Biochemist: The target is a DUF1214 domain-containing protein from Vibrio ishigakensis.

Target sequence: MFTAPTDSSNKFFIQEKYEVGAAIGWGGAQLIDNIYEVSGNYPTKVCHQATFEDPEDKAFWSFTVYNKAGFMFNDVANVSSNTATANEDGTYTVSFGCGKDAPNNIATKNKSGVFNLGVRHYQPSEKVQNGYRLLPFVKPVK

Starting minibinder: NPISAEQAEMDVIEFISLLKQLKKGKNVKKLRSLLSFIMDNFHNYSGASESTLKELVKELKKAEEFLKNV

Backbone model:
């Protein structure tokens, strides 16, 4: 049984939860319900943006930028609903390689000249379960 | 269904990044929420590499210590 980490006992509780999970082989029959979107390659030389309605995922959504080999760059290479600023109308704009002043920008420059995106929906909403997706909104911006 | 080891690895790396960002930004409410999510779903990510899971535990402990002192 998991509990919220709200007091000084939480240091030992996190370690205990990890050790218990390893001991039982993480063998819960719990179905994971995450929904993932995976893109092809985009050129890093072009700024891209996506504007979309809040997916309303019960936990959170994220965009992560990967290099050609599928590895995240070793810096902040993601934006999530936990950190993103919404537009005034409640939509979100996420920017890819558009400069630090662009809405919710993720840097994309790398040696390969391409990047690709992973979108994650943690505890997805009914809308996302029924097919709402974010990658189709990703478009180049001149 | 448990996610693949490769997907678990990628997700745990993302959690590490988000924990660091929310702590650095002192976003107490969102950091508590993320910490609770990760703890409740920790068992789903057992397929990630040992080194990555150890780093996650380290960052979770740092987040807890930060939250204790706010």
């Amino acid at each position: 049984m998991f509990t919220a980490p709200t007091d000084s006992s939480n240091k030992f509780f996190i370690q205990e939860k990890y050790e218990v999970g390893a001991a039982i082989g993480w063998g819960g029959a719990q179905l994971i319900d995450n929904i993932y979107e995976v893109s092809g390659n985009y050129p890093t030389k072009v700024c891209h943006q996506a504007t979309f309605e809040d997916p309303e995922d019960k936990a959170f959504w994220s965009f992560t930028v990967y290099n050609k080999a599928g590895f995240m760059f070793n810096d902040v290479a993601n934006v999530s609903s936990n950190t993103a600023t919404a537009n005034e109308d409640g939509t979100y704009t996420v920017s890819f390689g558009c400069g630090k002043d662009a809405p919710n920008n993720i840097a994309t420059k790398n040696k390969s000249g391409v990047f690709n995106l992973g979108v994650r929906h943690y505890q997805p909403s009914e809308k996302v379960q029924n097919g709402y997706r974010l990658l189709p909104f990703v478009k180049p911006v001149k | 269904n448990p996610i693949s080891a490769e997907q678990a690895e990628m997700d745990v790396i993302e959690f590490i990044s988000l924990l660091k960002q929310l702590k650095k930004g002192k976003n107490v409410k969102k950091l508590r929420s993320l910490l609770s999510f990760i703890m409740d779903n920790f068992h789903n990510y057992s397929g990630a590499s040992e080194s990555t899971l150890k780093e996650l535990v380290k960052e979770l402990k740092k987040a807890e210590e930060f939250l204790k002192n706010v």

How does the design sit?

Structural biologist: Every structure and outcome here comes from computer prediction rather than measurement. The binder's first helix lies across target strands carrying Y36, F60, S62, T64, N78, R120 and Y122. Its second helix also meets target F60, and its third reaches the target's N-terminal region.

Biochemist: What does E14Q+F15W do to the binder?

Structural biologist: E14 hydrogen-bonds to target S62, T64 and Y122 and forms a salt bridge with R120, while F15 rests against target F60 and Y122. The mutant ranks higher and becomes the running best. Q14 keeps the bonds to S62 and Y122, and W15 both contacts and hydrogen-bonds to Y122. That added bond may help, but the substitutions arrive together.

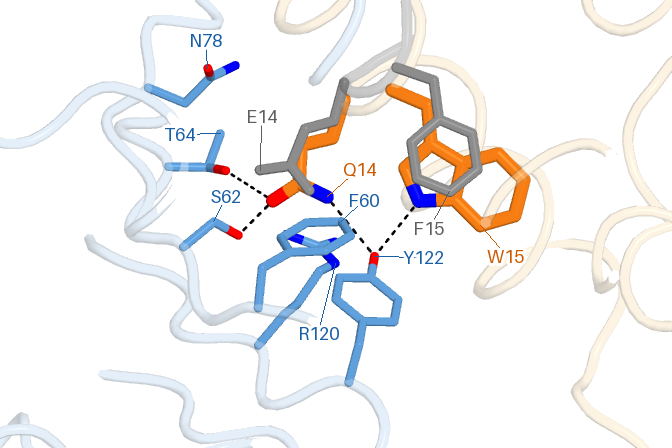
E14Q+F15W near target S62, R120 and Y122, with old side chains gray, new ones orange and target residues blue. These views use one predicted model apiece and draw its polar contacts as dashes; the description keeps to bonds found in a majority of the models.

Biochemist: And D11E+Y45Q?

Structural biologist: D11 engages target Y36, Y122 and R120, and Y45 hydrogen-bonds to target N34. This ranks far lower, with no reliable placement of the binder. Either a longer acid or the missing ring could upset the fit.

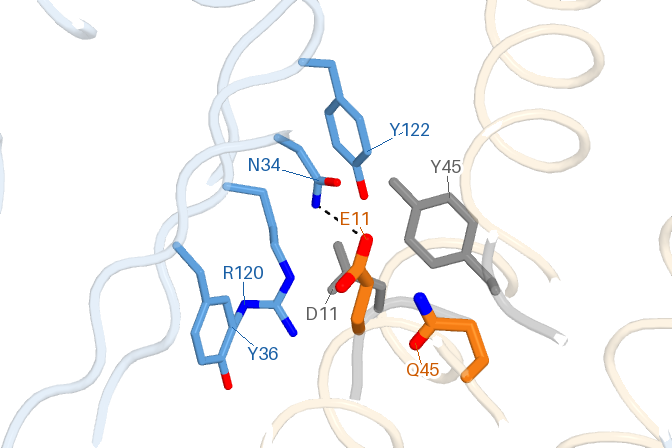
D11E+Y45Q with target N34, Y36, R120 and Y122.

Biochemist: What about Q7E+E9Q?

Structural biologist: Q7 leans on target Y36, and E9 has no lasting contact. A much weaker binder is expected. The pose moves, yet E7 still touches Y36 and Q9 stays free, so the contacts don't explain the drop.

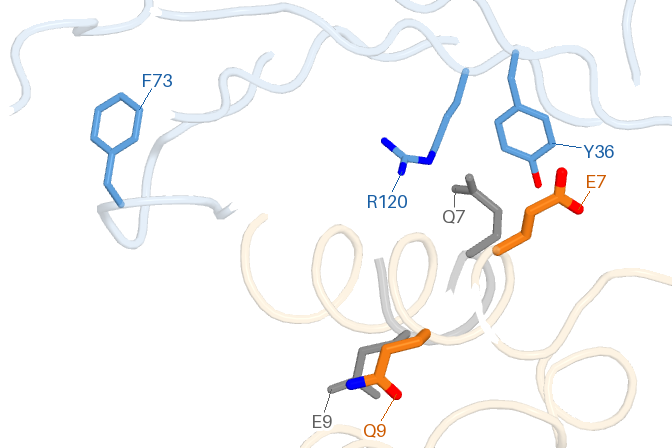
Q7E+E9Q with target Y36, F73 and R120.

Biochemist: How does Q14D+F42Y fare?

Structural biologist: Q14 bonds to target S62 and Y122, and F42 lies against target Y18. The pair ranks higher and is carried forward. In an adjusted pose, D14 hydrogen-bonds to target S62, T64 and N78 and pairs with R120, while Y42 bonds to the backbone of target K17 and Y18. Either richer set of polar contacts could account for the gain.

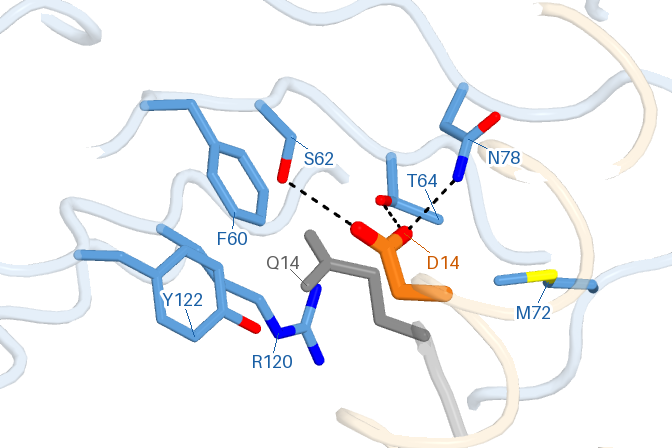
Q14D with target S62, T64, N78 and R120.

Biochemist: Then V57T+K61D, in the third helix?

Structural biologist: V57 only grazes target Q15, and K61 target F12. The mutant ranks far lower. The binder shifts, T57 meets target A4 and F13, and D11 loses target Y122, so the effect may spread to the first helix.

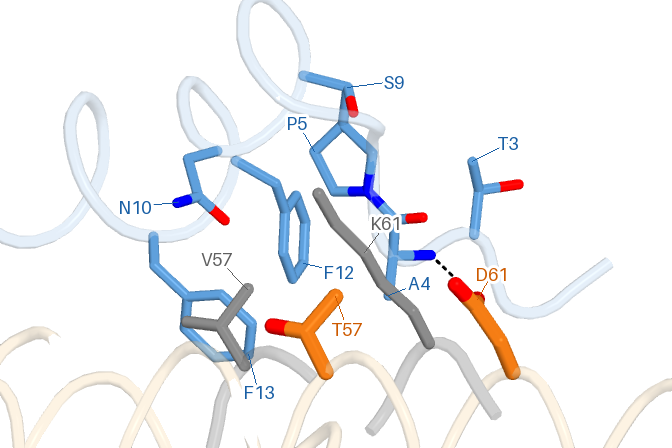
V57T+K61D near target T3, A4, F12 and F13.

Biochemist: What happens with D14F+L35V?

Structural biologist: D14 holds that polar network, while L35 has no regular partner. The prediction is a weaker binder. F14 contacts target F60, S62, N78, R120 and Y122, and V35 remains free. A phenyl ring cannot replace the side-chain hydrogen bonds, which is a plausible cause.

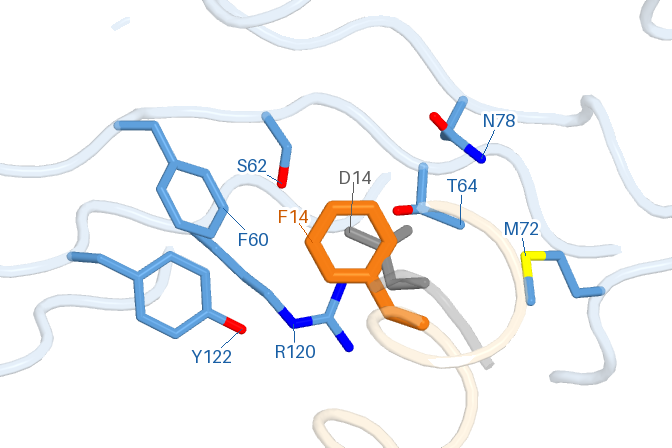
D14F with target F60, S62, N78, R120 and Y122.

Biochemist: And Q7E+L53F?

Structural biologist: Q7 touches target Y36, and L53 target Y18. This ranks lower. F53 adds target W26, but the pose changes and E7 hardly reaches Y36. Both mutants containing Q7E lose ground, which casts suspicion on it without isolating it.

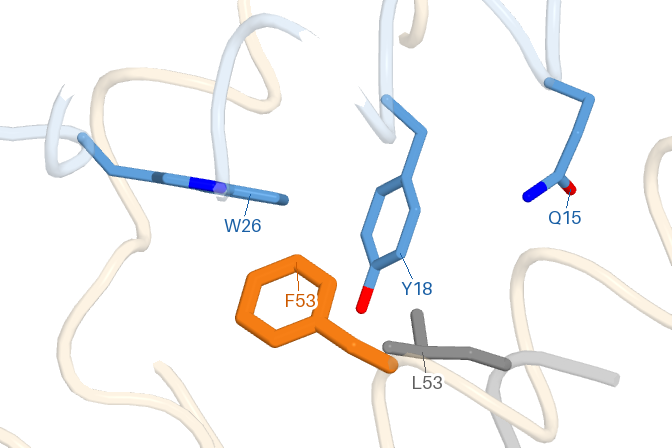
L53F with target Q15, Y18 and W26.

Biochemist: What does S17N do alone?

Structural biologist: S17 hydrogen-bonds to target N78. With asparagine, the design is expected to be a far weaker binder. N17 merely brushes target M72, D75 and N78, and the binder moves. The larger amide probably cannot bond where the small hydroxyl does.

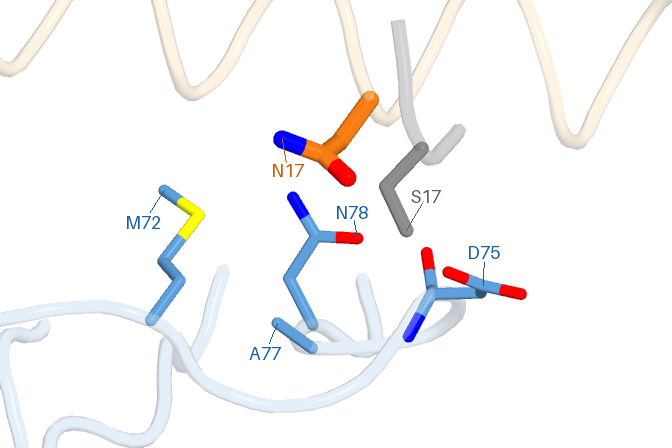
S17N with target M72, D75 and N78.

Biochemist: And L18I?

Structural biologist: L18 sits against target F60, N78 and S80. The mutant ranks higher and is the new running best. I18 keeps F60 and S80 and trades N78 for N82, so its branched shape may fit this surface better. The gain comes despite a shift that costs D14 its salt bridge and D11 its hold on target Y122.

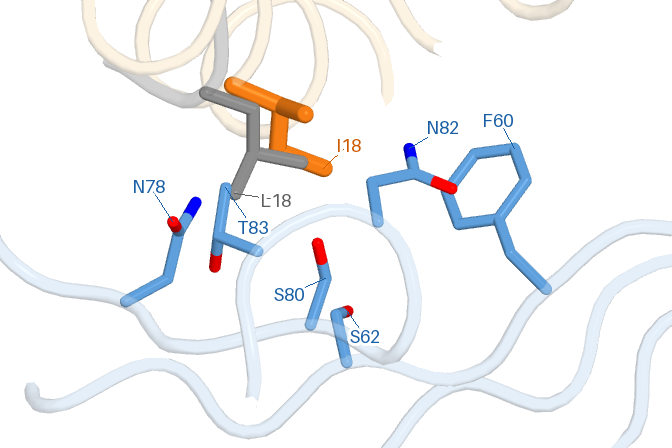
L18I with target F60, N78, S80 and N82.

Biochemist: What about D11P?

Structural biologist: D11 still hydrogen-bonds to target Y36 and pairs with R120. Proline ranks far lower, and no dependable pose emerges. It removes the charge and lacks the backbone NH a helix needs, so both contacts and fold may suffer.

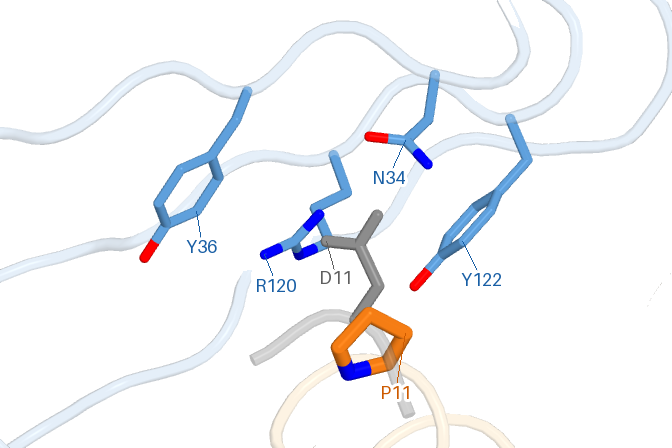
D11P with target N34, Y36, R120 and Y122.

Biochemist: How about F37L+L60A?

Structural biologist: F37 nestles against target A59, F60 and Y122, whereas binder L60 makes no consistent contact. Expect a much weaker binder. L37 only skims the target, A60 stays free, and in the shifted pose S17 loses target N78. Leucine may be too small here, though alanine could also loosen the binder's core.

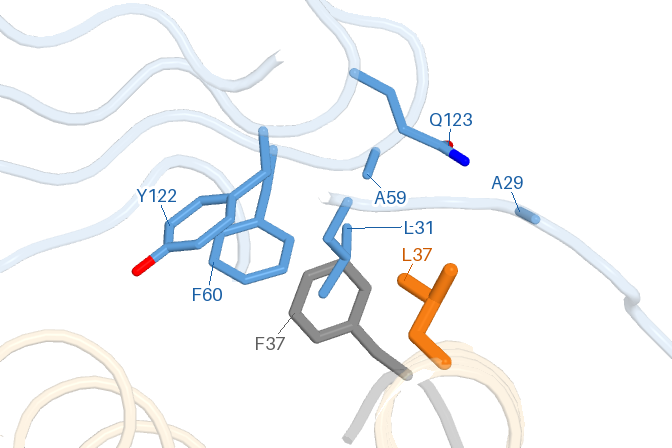
F37L with target A59, F60, Y122 and Q123.

Biochemist: What comes of Q21M+Y45A?

Structural biologist: Q21 touches target V76 and T83 and bonds to both the backbone and side chain of N78. Y45 contacts target I32 and bonds to N34. The mutant ranks far lower and has no trustworthy pose. Both substitutions remove hydrogen-bonding groups, so either could be responsible.

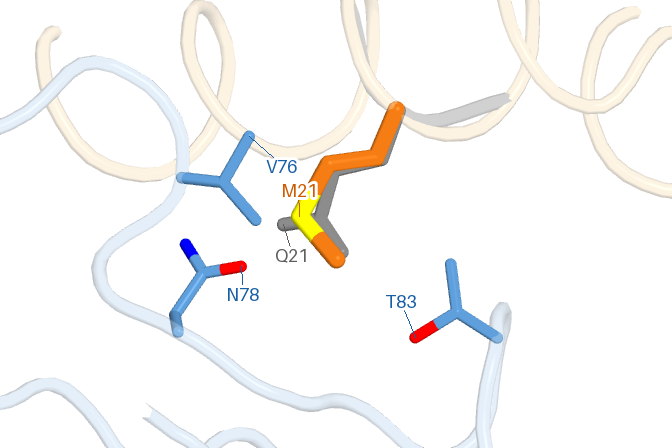
Q21M, laid onto the earlier design's pose, with target V76, N78 and T83.

Biochemist: And S17N now that I18 is present?

Structural biologist: Here S17 bonds to target N78 and the backbone of D75. Again the mutant ranks lower, though less sharply. N17 just grazes target V76, and Q21 loses a bond to N78 as the binder shifts. That supports a need for serine's short reach.

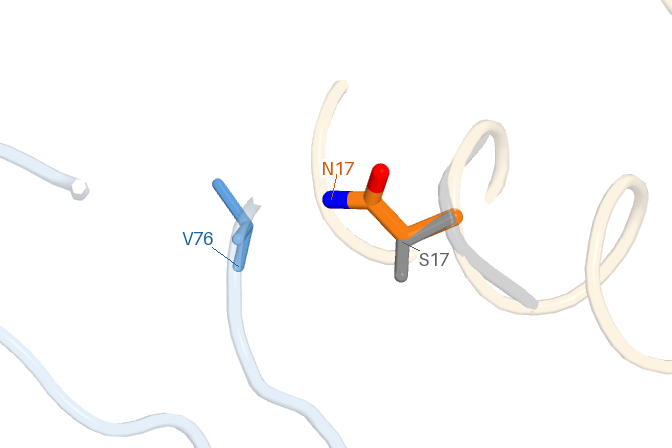
S17N with target V76, the old binder laid onto the new pose.

Biochemist: What about K20H+V57I?

Structural biologist: K20 forms a salt bridge with target D75, and V57 has no stable contact. The ranking is about level, so the running best stays. The pose moves and neither new residue holds the target, suggesting that this bridge is dispensable.

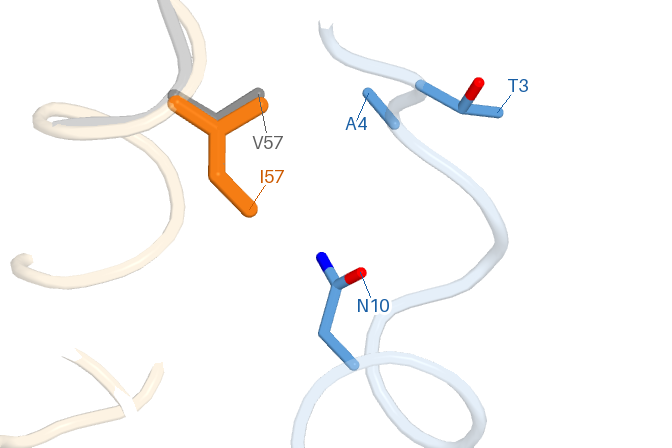
V57I near target T3, A4 and N10, the old binder laid onto the new pose.

Biochemist: And I3T+W15F?

Structural biologist: I3 rests on target I32, and W15 contacts and bonds to target Y122. Together the substitutions rank far lower. The binder shifts and T3 lets go of I32, while F15 touches target F60 and Y122 without a hydrogen bond. The lost nonpolar contact, the lost bond or both may matter.

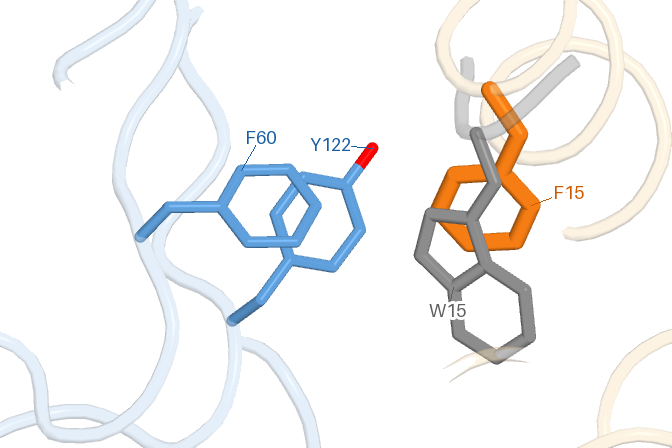
W15F with target F60 and Y122.

Biochemist: How does I3V+D14E compare?

Structural biologist: I3 touches target I32, and D14 bonds to target S62, T64 and N78. It ranks about the same and is not kept. V3 retains I32, and E14 bonds to S62, T64 and Y122 and pairs with target R120. In the altered pose I18 loses target F60 and S80, so gains and losses may cancel.

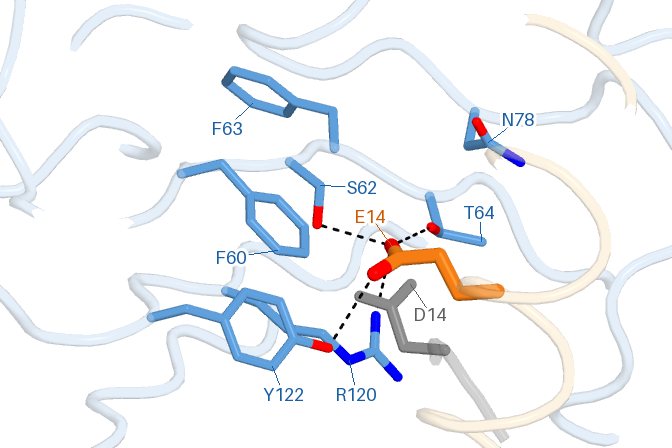
D14E with target S62, T64, N78, R120 and Y122.

Biochemist: What does D11I+Q21R do?

Structural biologist: D11 holds target Y36 and R120, and Q21 holds target V76, N78 and T83. A far weaker binder is predicted, with no credible placement. Isoleucine cannot pair with R120, and arginine may be too long for the N78 site, but their effects can't be separated.

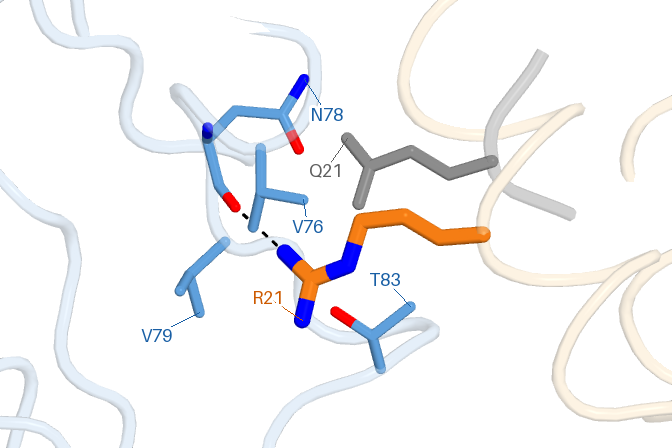
Q21R with target V76, N78, V79 and T83.

Biochemist: And L22I+L34W?

Structural biologist: L22 lies against target N82 and T83, and binder L34 against target F60. This ranks far lower, and the pose is uncertain. Tryptophan may crowd F60, or isoleucine's branch may fit poorly, but there are no reliable contacts to decide.

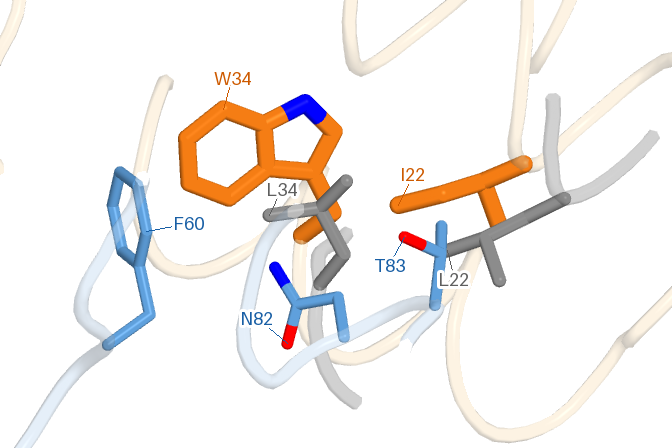
L22I+L34W with target F60, N82 and T83.

Biochemist: Which design is best overall?

Structural biologist: The one carrying E14D+F15W+L18I+F42Y. It ranks far higher than the start and has a confidently predicted interface, although Y42 no longer shows a steady target contact.

Final sequence: NPISAEQAEMDVIDWISILKQLKKGKNVKKLRSLLSFIMDNYHNYSGASESTLKELVKELKKAEEFLKNV

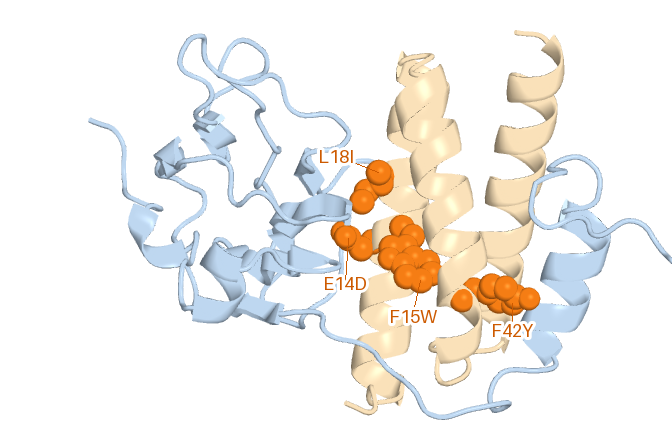
The final complex, target pale blue and binder pale orange, with side chains that differ from the start as orange spheres.

Biochemist: So what does this target want from a binder?

Structural biologist: The predictions favor a first helix with well-fitted polar groups: D11 for target Y36 and R120, an acid at 14 for target S62 and T64, and S17 and Q21 for target N78. Around these, they favor W15 on target Y122, I18 and F37 at target F60, and isoleucine or valine at 3 on target I32. L22, L34 and Y45 look worth keeping, while the K20 salt bridge seems optional.

They argue against asparagine at 17 and proline at 11, each tested alone. Paired substitutions suggest also avoiding other changes at 11 or 21, glutamate at 7, phenylalanine at 14 and a smaller side chain at 37.